# A helical minibinder against a CBS domain protein

The target is a CBS domain protein from Alphaproteobacteria. Its binding site combines a largely nonpolar helical surface, a cluster of arginines at one end, and a long helix bearing both positive and negative charges.

Target sequence: MIIANILRVKGSKVIDVGPEDGTVAVARTLTQNRIGAVLVRDATGEVLGIVSERDIVRATAATGDPGGLTARQLMTRVLHTVGPRTLIGEALAMMTDRRVRHLPVLEDDGSLAGMVSIGDLVKARIEEAELEASELRNYVTSAG

The starting binder has 63 residues, forming two helices joined by an acidic loop.

Starting sequence: DELDEMREELREMSDELEESEDSDEDDEEFAEKLRRFQQAVERYQELDEEQIQEYYRRYRRRQ

Predicted complex (target, then binder):
Amino acid sequence: MIIANILRVKGSKVIDVGPEDGTVAVARTLTQNRIGAVLVRDATGEVLGIVSERDIVRATAATGDPGGLTARQLMTRVLHTVGPRTLIGEALAMMTDRRVRHLPVLEDDGSLAGMVSIGDLVKARIEEAELEASELRNYVTSAG
Amino acid sequence: DELDEMREELREMSDELEESEDSDEDDEEFAEKLRRFQQAVERYQELDEEQIQEYYRRYRRRQ
Repeated sequence: MIIANILRVKGSKVIDVGPEDGTVAVARTLTQNRIGAVLVRDATGEVLGIVSERDIVRATAATGDPGGLTARQLMTRVLHTVGPRTLIGEALAMMTDRRVRHLPVLEDDGSLAGMVSIGDLVKARIEEAELEASELRNYVTSAG
Repeated sequence: DELDEMREELREMSDELEESEDSDEDDEEFAEKLRRFQQAVERYQELDEEQIQEYYRRYRRRQ
């Protein structure tokens, strides 16, 4: 199973914000779209980082009132990405090694294909393992 | 059976990891949970393959 399989089910639309958008605007975007993270993209379309609900929680804990912060100040800078053909297990290894909970998905030409979370990947990994087992057992029991 | 128990364990681990998206969990704690999950999936796949191979041996022997 590859990242493209997840994007087919989840959808490839990525919600983004600008780097100068304030904390409240980011929080509203997350809530209105029922998502746990947004990309931060500049006016040229370059991916700068990711702001998650976790980032807002950390900022609130650190400052007591994150209302003066911008997406640029809240975000985790994007250093690692995957492609649509990356295996689920490879993406999980990257999240382990880099301690990241979200990965942008870029096409070979650098364009944004989507974004995946740790929740997306672990669910897909279990489904992959279950599907493989089910298909082999059904084939063997049916072929008799 | 053993595969069903392992599958339930995997789902519990998956739920824990999904919750880490929203938590103030330490990054090392996250990495350790994910490492355990990947190992557990590998163990599940190994046991599953062993049971399928044993089934094929029994089926061939009866032919």

All structures and binding effects described here are inferred by computation, not observed in experiments. Each variant is made from the reference, the best design so far, and compared with it. Mutations are always in the binder, and the residues it touches are the target's.

## S to A at position 14, E to M at 25, L to V at 34

In the starting binder, S14 rests on target V122, loop residue E25 pairs with R101, and L34 packs against M95, T96 and I118. Predicted affinity is higher, and this variant becomes the reference.

A14 still meets V122, M25 keeps the backbone hydrogen bonds to R54 and R101 without the salt bridge, and V34 shifts to L92. Alanine favors helices and suits a nonpolar neighbor, which may help, though no single mutation can be credited.

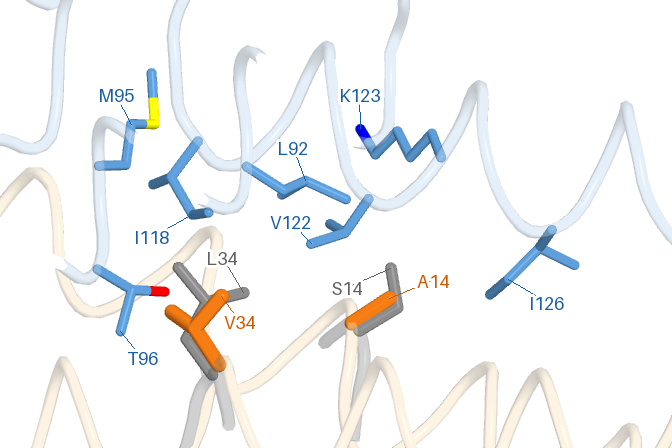
L to V at position 34 and S to A at 14 near target L92, M95, I118 and V122, with old side chains gray, new ones orange and target residues blue. Each close-up shows one of several predicted models, with close polar atoms joined by dashes; only those that persist from model to model count as bonds in the text.

## L to I at position 10, V to L at 34, Q to L at 45, Q to E at 53

Binder L10 touches target I126, V34 touches L92, and Q45 hydrogen-bonds to R125 and E132; Q53 has no steady partner. Predicted affinity is about the same, so the reference stays.

I10 keeps its contact, L34 regains M95, T96 and I118, and L45 trades hydrogen bonds for packing. The gains and losses may cancel, or both may be small.

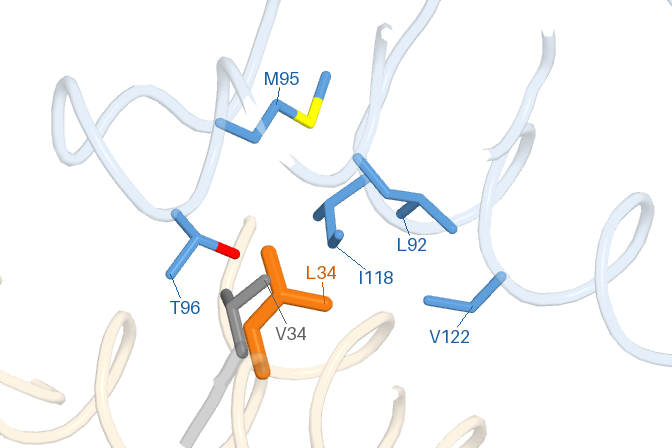
V to L at position 34, beside target L92, M95, T96 and I118.

## R to K at position 11, L to F at 17, E to K at 21, D to E at 48

Binder R11 and D48 form salt bridges with target E130 and R137, and L17 packs on V122. E21, late in the first helix, touches H102 and I118 and hydrogen-bonds to S117 and the G119 backbone. The variant has lower predicted affinity and is set aside.

F17 adds contact with I118, but both bridges disappear and K21 finds no steady partner. Lysine cannot accept hydrogen bonds as a carboxylate does, one plausible cause.

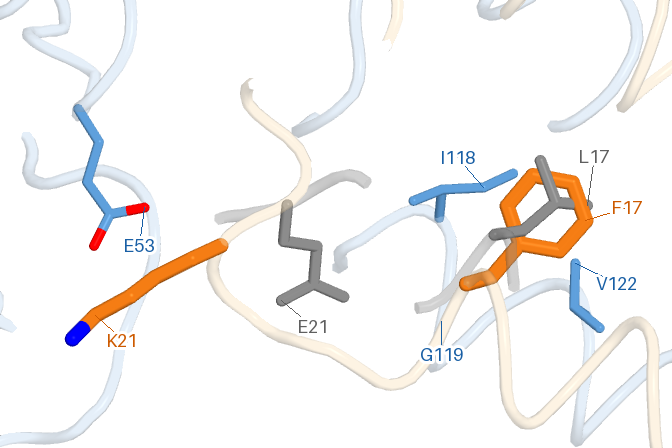
E to K at position 21 and L to F at 17 near target E53, I118, G119 and V122, with the old binder laid onto the new pose.

## D to W at position 24, Y to W at 44, Y to Q at 59

Binder D24 grazes target R54, Y44 lies on A129, and Y59 has no stable contact. With predicted affinity essentially unchanged, the reference is kept.

W24 reaches V57 and R58, and W44 spreads over A129, E130 and A133. Contacts slip elsewhere, perhaps offsetting the added surface.

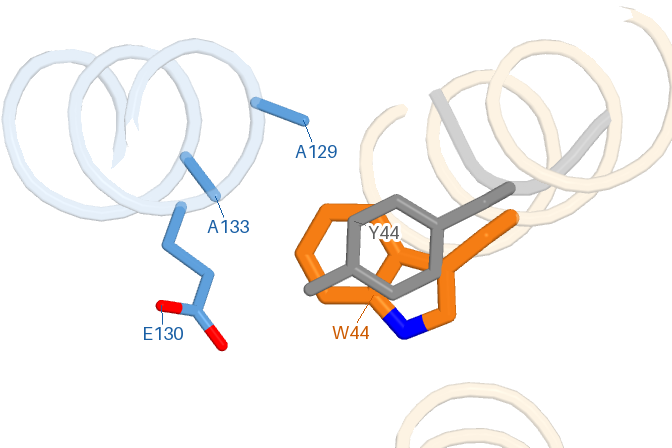
Y to W at position 44, by target A129, E130 and A133.

## E to G at position 21, V to P at 41, D to N at 48

Binder E21 bonds to target S117 and G119, V41 packs on R125, and D48 pairs with R137. Predicted affinity is much lower, and the mutations are dropped.

N48 still hydrogen-bonds to R137, but glycine loses the side-chain bonds at position 21. P41 keeps its contact, although proline lacks an amide hydrogen and probably strains the second helix.

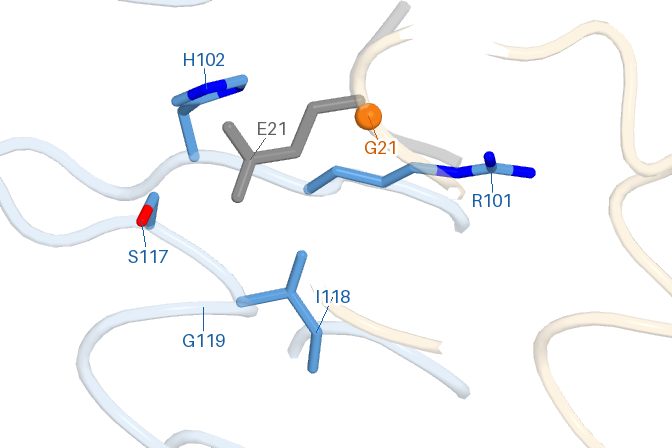
E to G at position 21, near target H102, S117, I118 and G119.

## D to E at position 24, V to A at 34, Q to E at 45

Binder D24 brushes target R54, V34 meets L92, and Q45 bonds to both R125 and E132. No clear change in predicted affinity follows, and the reference stands.

E24 remains marginal and A34 touches T96. E45 gains a salt bridge to R125 but sits close to E132, so attraction and repulsion may balance.

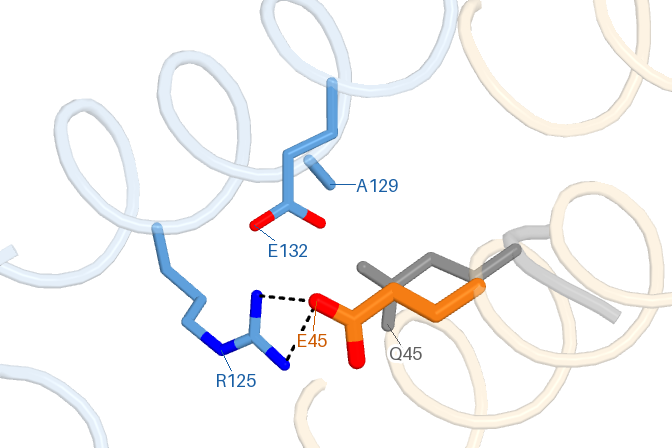
Q to E at position 45, among target R125, A129 and E132.

## R to L at position 11, E to A at 21, M to F at 25, A to Q at 31

Binder R11 pairs with target E130, and E21 bonds to S117 and G119. The M25 backbone holds R54 and R101, while A31 touches T96 and R99. This combination, with much lower predicted affinity, is not retained.

F25 packs on R54, V57 and R58, and Q31 adds hydrogen bonds. These apparently cannot replace the lost bridge at 11 and the original bonds at 21 and 25.

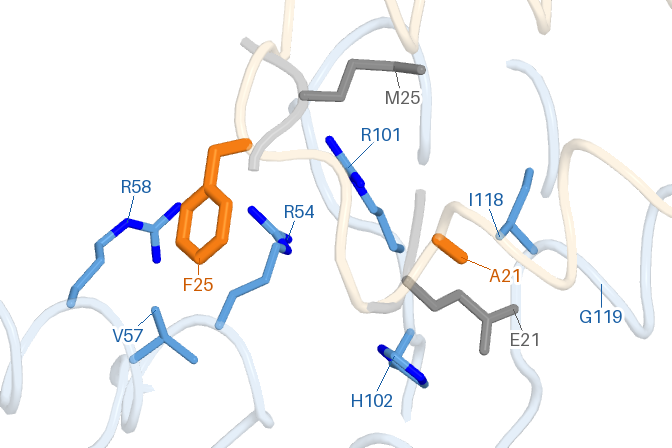
E to A at position 21 and M to F at 25, near target R54, R58, R101 and G119.

## E to S at position 18, D to G at 22, S to G at 23, D to A at 48

Binder E18 and D48 pair with target K123 and R137, D22 sits near the like-charged E53, and the S23 backbone bonds to R54. Predicted affinity holds level, leaving the reference in place.

Both bridges go and the glycines make only glancing contact. The bridges may be worth little, or relief of repulsion at E53 may compensate.

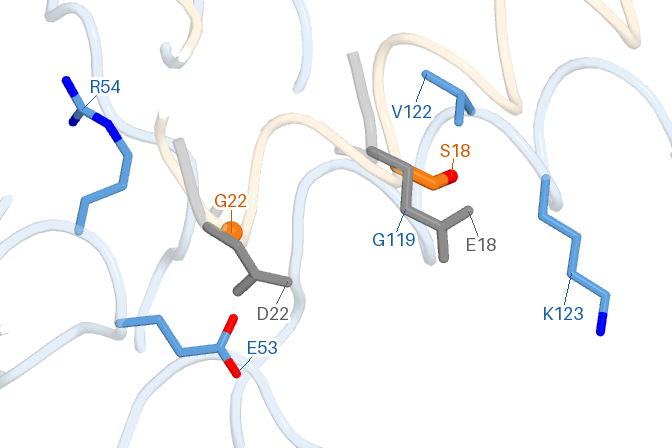
D to G at position 22 and E to S at 18, near target E53, R54 and K123.

## M to E at position 25, E to Y at 28, F to D at 30

Binder M25 makes backbone bonds to target R54 and R101, E28 pairs with R99, and F30 nestles among M95, V100, R101 and I118. Much lower predicted affinity rules the variant out.

E25 only skims R54, and Y28 replaces a salt bridge with packing. D30 pairs with R54 and R101 but abandons the nonpolar residues, while binder D27 loses its bridge to R101. A carboxylate probably fits this partly hydrophobic spot poorly.

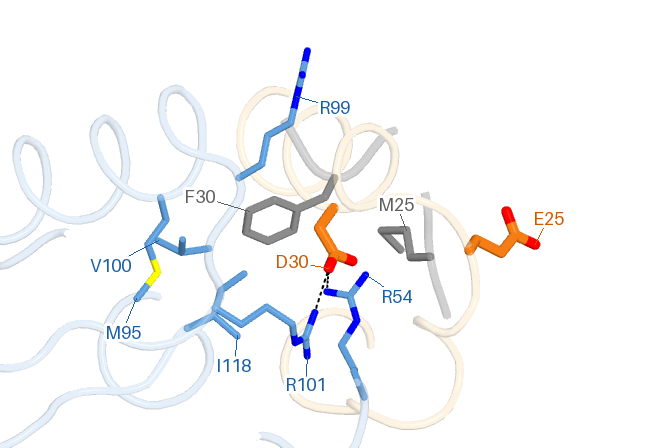
F to D at position 30 and M to E at 25, beside target R54, M95, R101 and I118.

## D to S at position 1, Y to K at 44, E to R at 49, I to A at 52

Binder D1 and E49 lack steady partners, Y44 touches target A129, and I52 packs on L136, R137 and V140. Predicted affinity is higher, and these mutations carry forward as the new reference.

R49 forms a salt bridge with E132, A52 keeps only L136, and S1 and K44 make no steady contact. The bridge is a plausible contributor, as is the acidic binder's reduced negative charge, but neither is isolated.

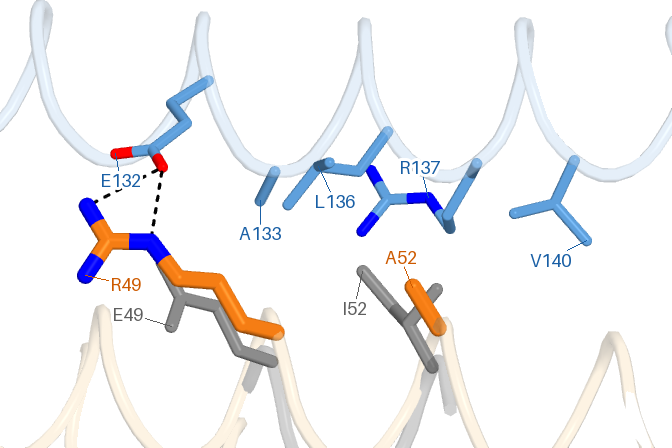
I to A at position 52 and E to R at 49, along target E132, L136, R137 and V140.

## D to H at position 24, D to M at 27, R to T at 49

Binder D24 grazes target R54, D27 bridges R54 and R101, and R49 pairs with E132. Predicted affinity is far lower, and the reference remains.

The variant cannot be placed reliably, so its contacts are unknown. Removing charge pairs at both ends of the interface could be responsible.

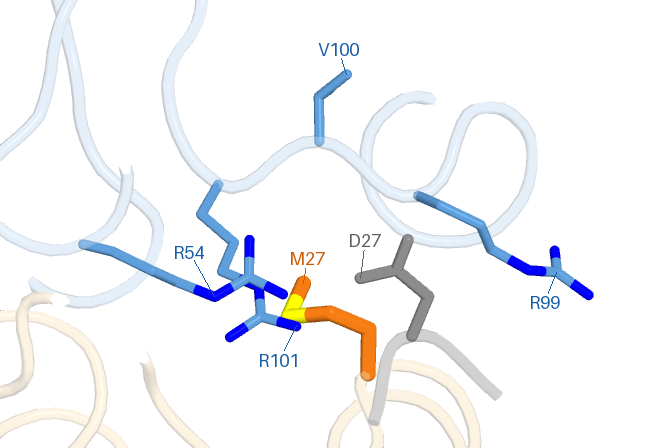
D to M at position 27 near target R54, R99 and R101, with the variant laid onto the earlier design's pose.

## R to N at position 7, E to Y at 18, Q to Y at 38, Q to W at 45

Binder R7 touches target E130, E18 pairs with K123, Q38 meets L92, and Q45 bonds to R125 and E132. The result is much lower predicted affinity, so none is kept.

N7 loses contact, Y18 lacks the bridge, and Y38 just grazes G89. W45 packs on E132, which no longer pairs with binder R49. Since leucine and glutamate are tolerated at 45, bulk may be the problem.

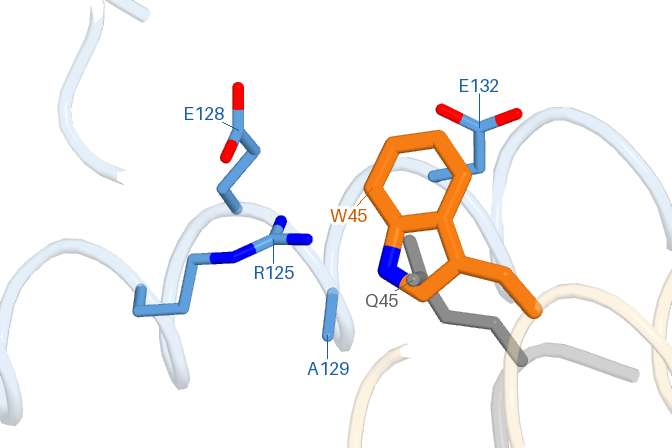
Q to W at position 45, near target R125, A129 and E132.

## L to R at position 17, E to D at 21, R to W at 49

Binder L17 packs on target V122, E21 bonds to S117 and G119, and R49 pairs with E132. Predicted affinity is again much lower, and the variant is discarded.

No dependable pose emerges. Arginine may suit the nonpolar V122 poorly and aspartate may be too short to reach its partners, while tryptophan cannot form a salt bridge.

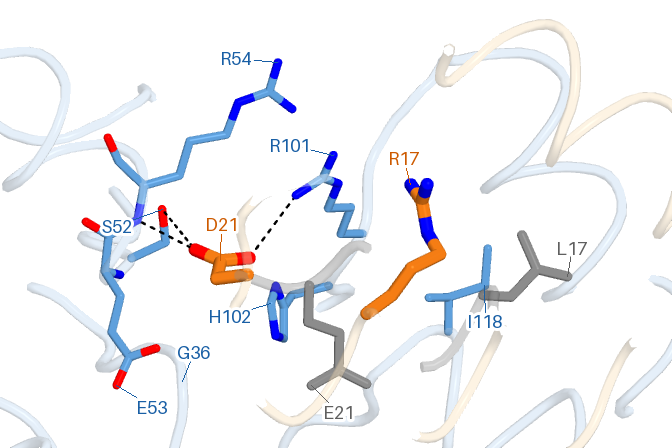
E to D at position 21 and L to R at 17, near target R54, R101, H102 and I118.

## F to I at position 30, F to V at 37, Y to I at 56

Binder F30 contacts target M95, V100, R101 and I118, F37 covers V122, R125 and I126, and Y56 brushes V140. Predicted affinity is comparable, and the reference stays.

I30 retains only R101 and V37 only V122, while I56 packs on Y139 and V140. Neither ring appears essential, perhaps because the replacements remain hydrophobic and new contacts form elsewhere.

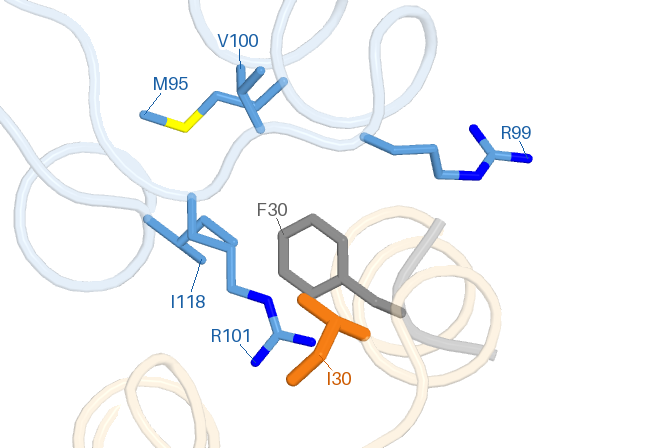
F to I at position 30, beside target M95, V100, R101 and I118.

## S to K at position 20, D to Y at 27, Y to R at 55

The binder's S20 backbone bonds to target R101, D27 bridges R54 and R101, and Y55 rests on V140. With predicted affinity far lower, the variant is passed over.

K20 and R55 preserve their contacts, but Y27 packs on T96 and R99 and makes neither bridge. As with methionine here, the missing negative charge is a likely cause.

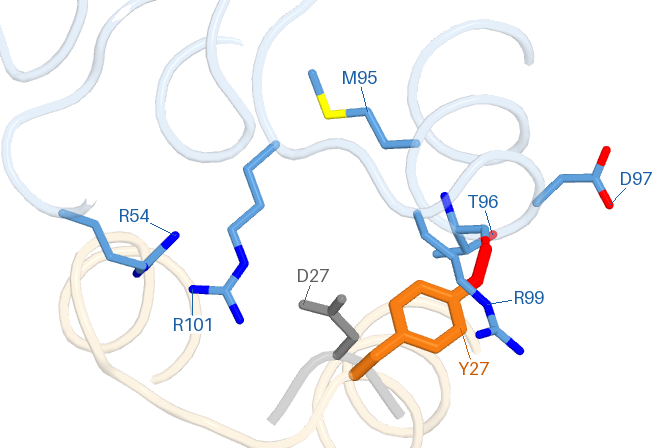
D to Y at position 27, near target R54, T96, R99 and R101.

## E to R at position 21, D to S at 24, F to L at 30, V to A at 41

Binder E21 bonds to target S117 and G119, D24 grazes R54, F30 sits among M95, V100, R101 and I118, and V41 touches R125. Predicted affinity is lower, so the reference holds.

S24 and A41 behave much as before, and L30 keeps R101 and I118. R21 touches H102 and S117 without hydrogen bonding, again suggesting that this spot needs a well-placed acceptor.

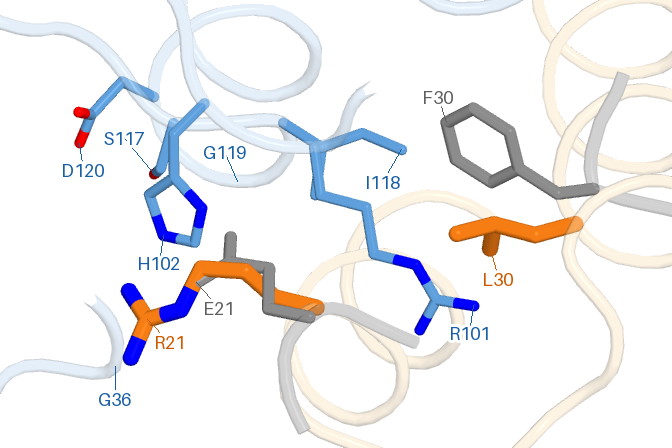
E to R at position 21 and F to L at 30, near target R101, H102, S117 and I118.

## R to A at position 7, S to D at 23, Y to E at 56

Binder R7 touches target E130, the S23 backbone bonds to R54, and Y56 skims V140. Predicted affinity is similar, and the mutations are not adopted.

A7 loses contact, E56 brushes Y139, and D23 keeps the backbone bond, which needs no particular side chain. These side chains seem peripheral.

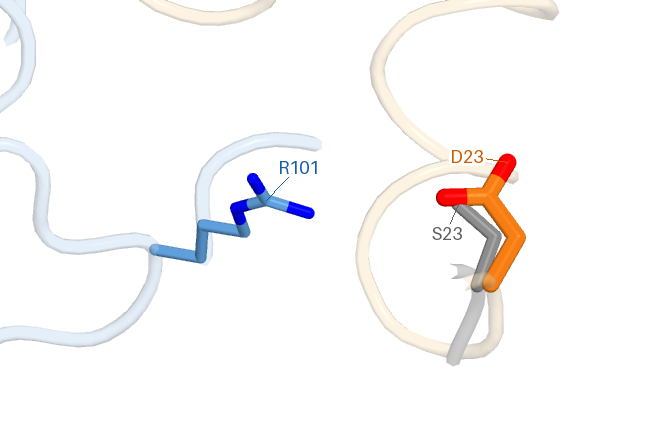
S to D at position 23, with target R101.

## What the target asks of a binder

The best design overall has higher predicted affinity than the start. It carries S to A at position 14, E to M at 25 and L to V at 34, together with D to S at 1, Y to K at 44, E to R at 49 and I to A at 52.

Final sequence: SELDEMREELREMADELEESEDSDMDDEEFAEKVRRFQQAVERKQELDREQAQEYYRRYRRRQ

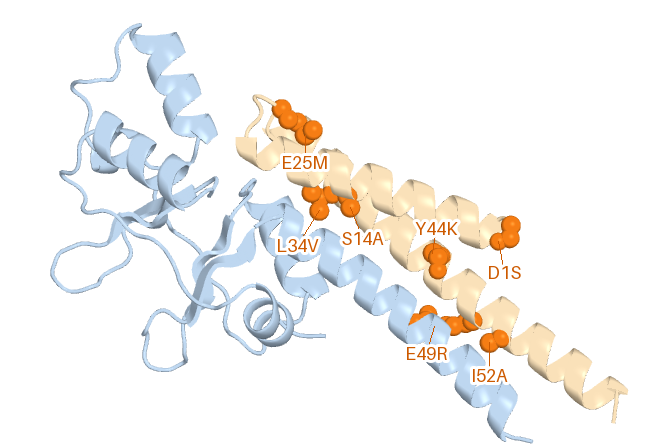
The final complex, with the target pale blue, the binder pale orange and side chains that differ from the start as orange spheres.

The predictions favor glutamate at binder position 21, accepting hydrogen bonds from target S117 and G119, and aspartate at 27, pairing with R54 and R101. Every variant replacing either has lower predicted affinity, though always alongside other mutations. Arginine at 49, facing target E132, is also favored.

Between these polar anchors, the predictions favor nonpolar binder residues at 10, 14, 17, 30, 34 and 37, against target L92, M95, I118, V122 and I126. Size is flexible at 30, 34 and 37, and extra bulk at 24 and 44 brings no predicted gain. The computed results caution against charges at 17 or 30, proline within the second helix, and large rings that displace polar contacts.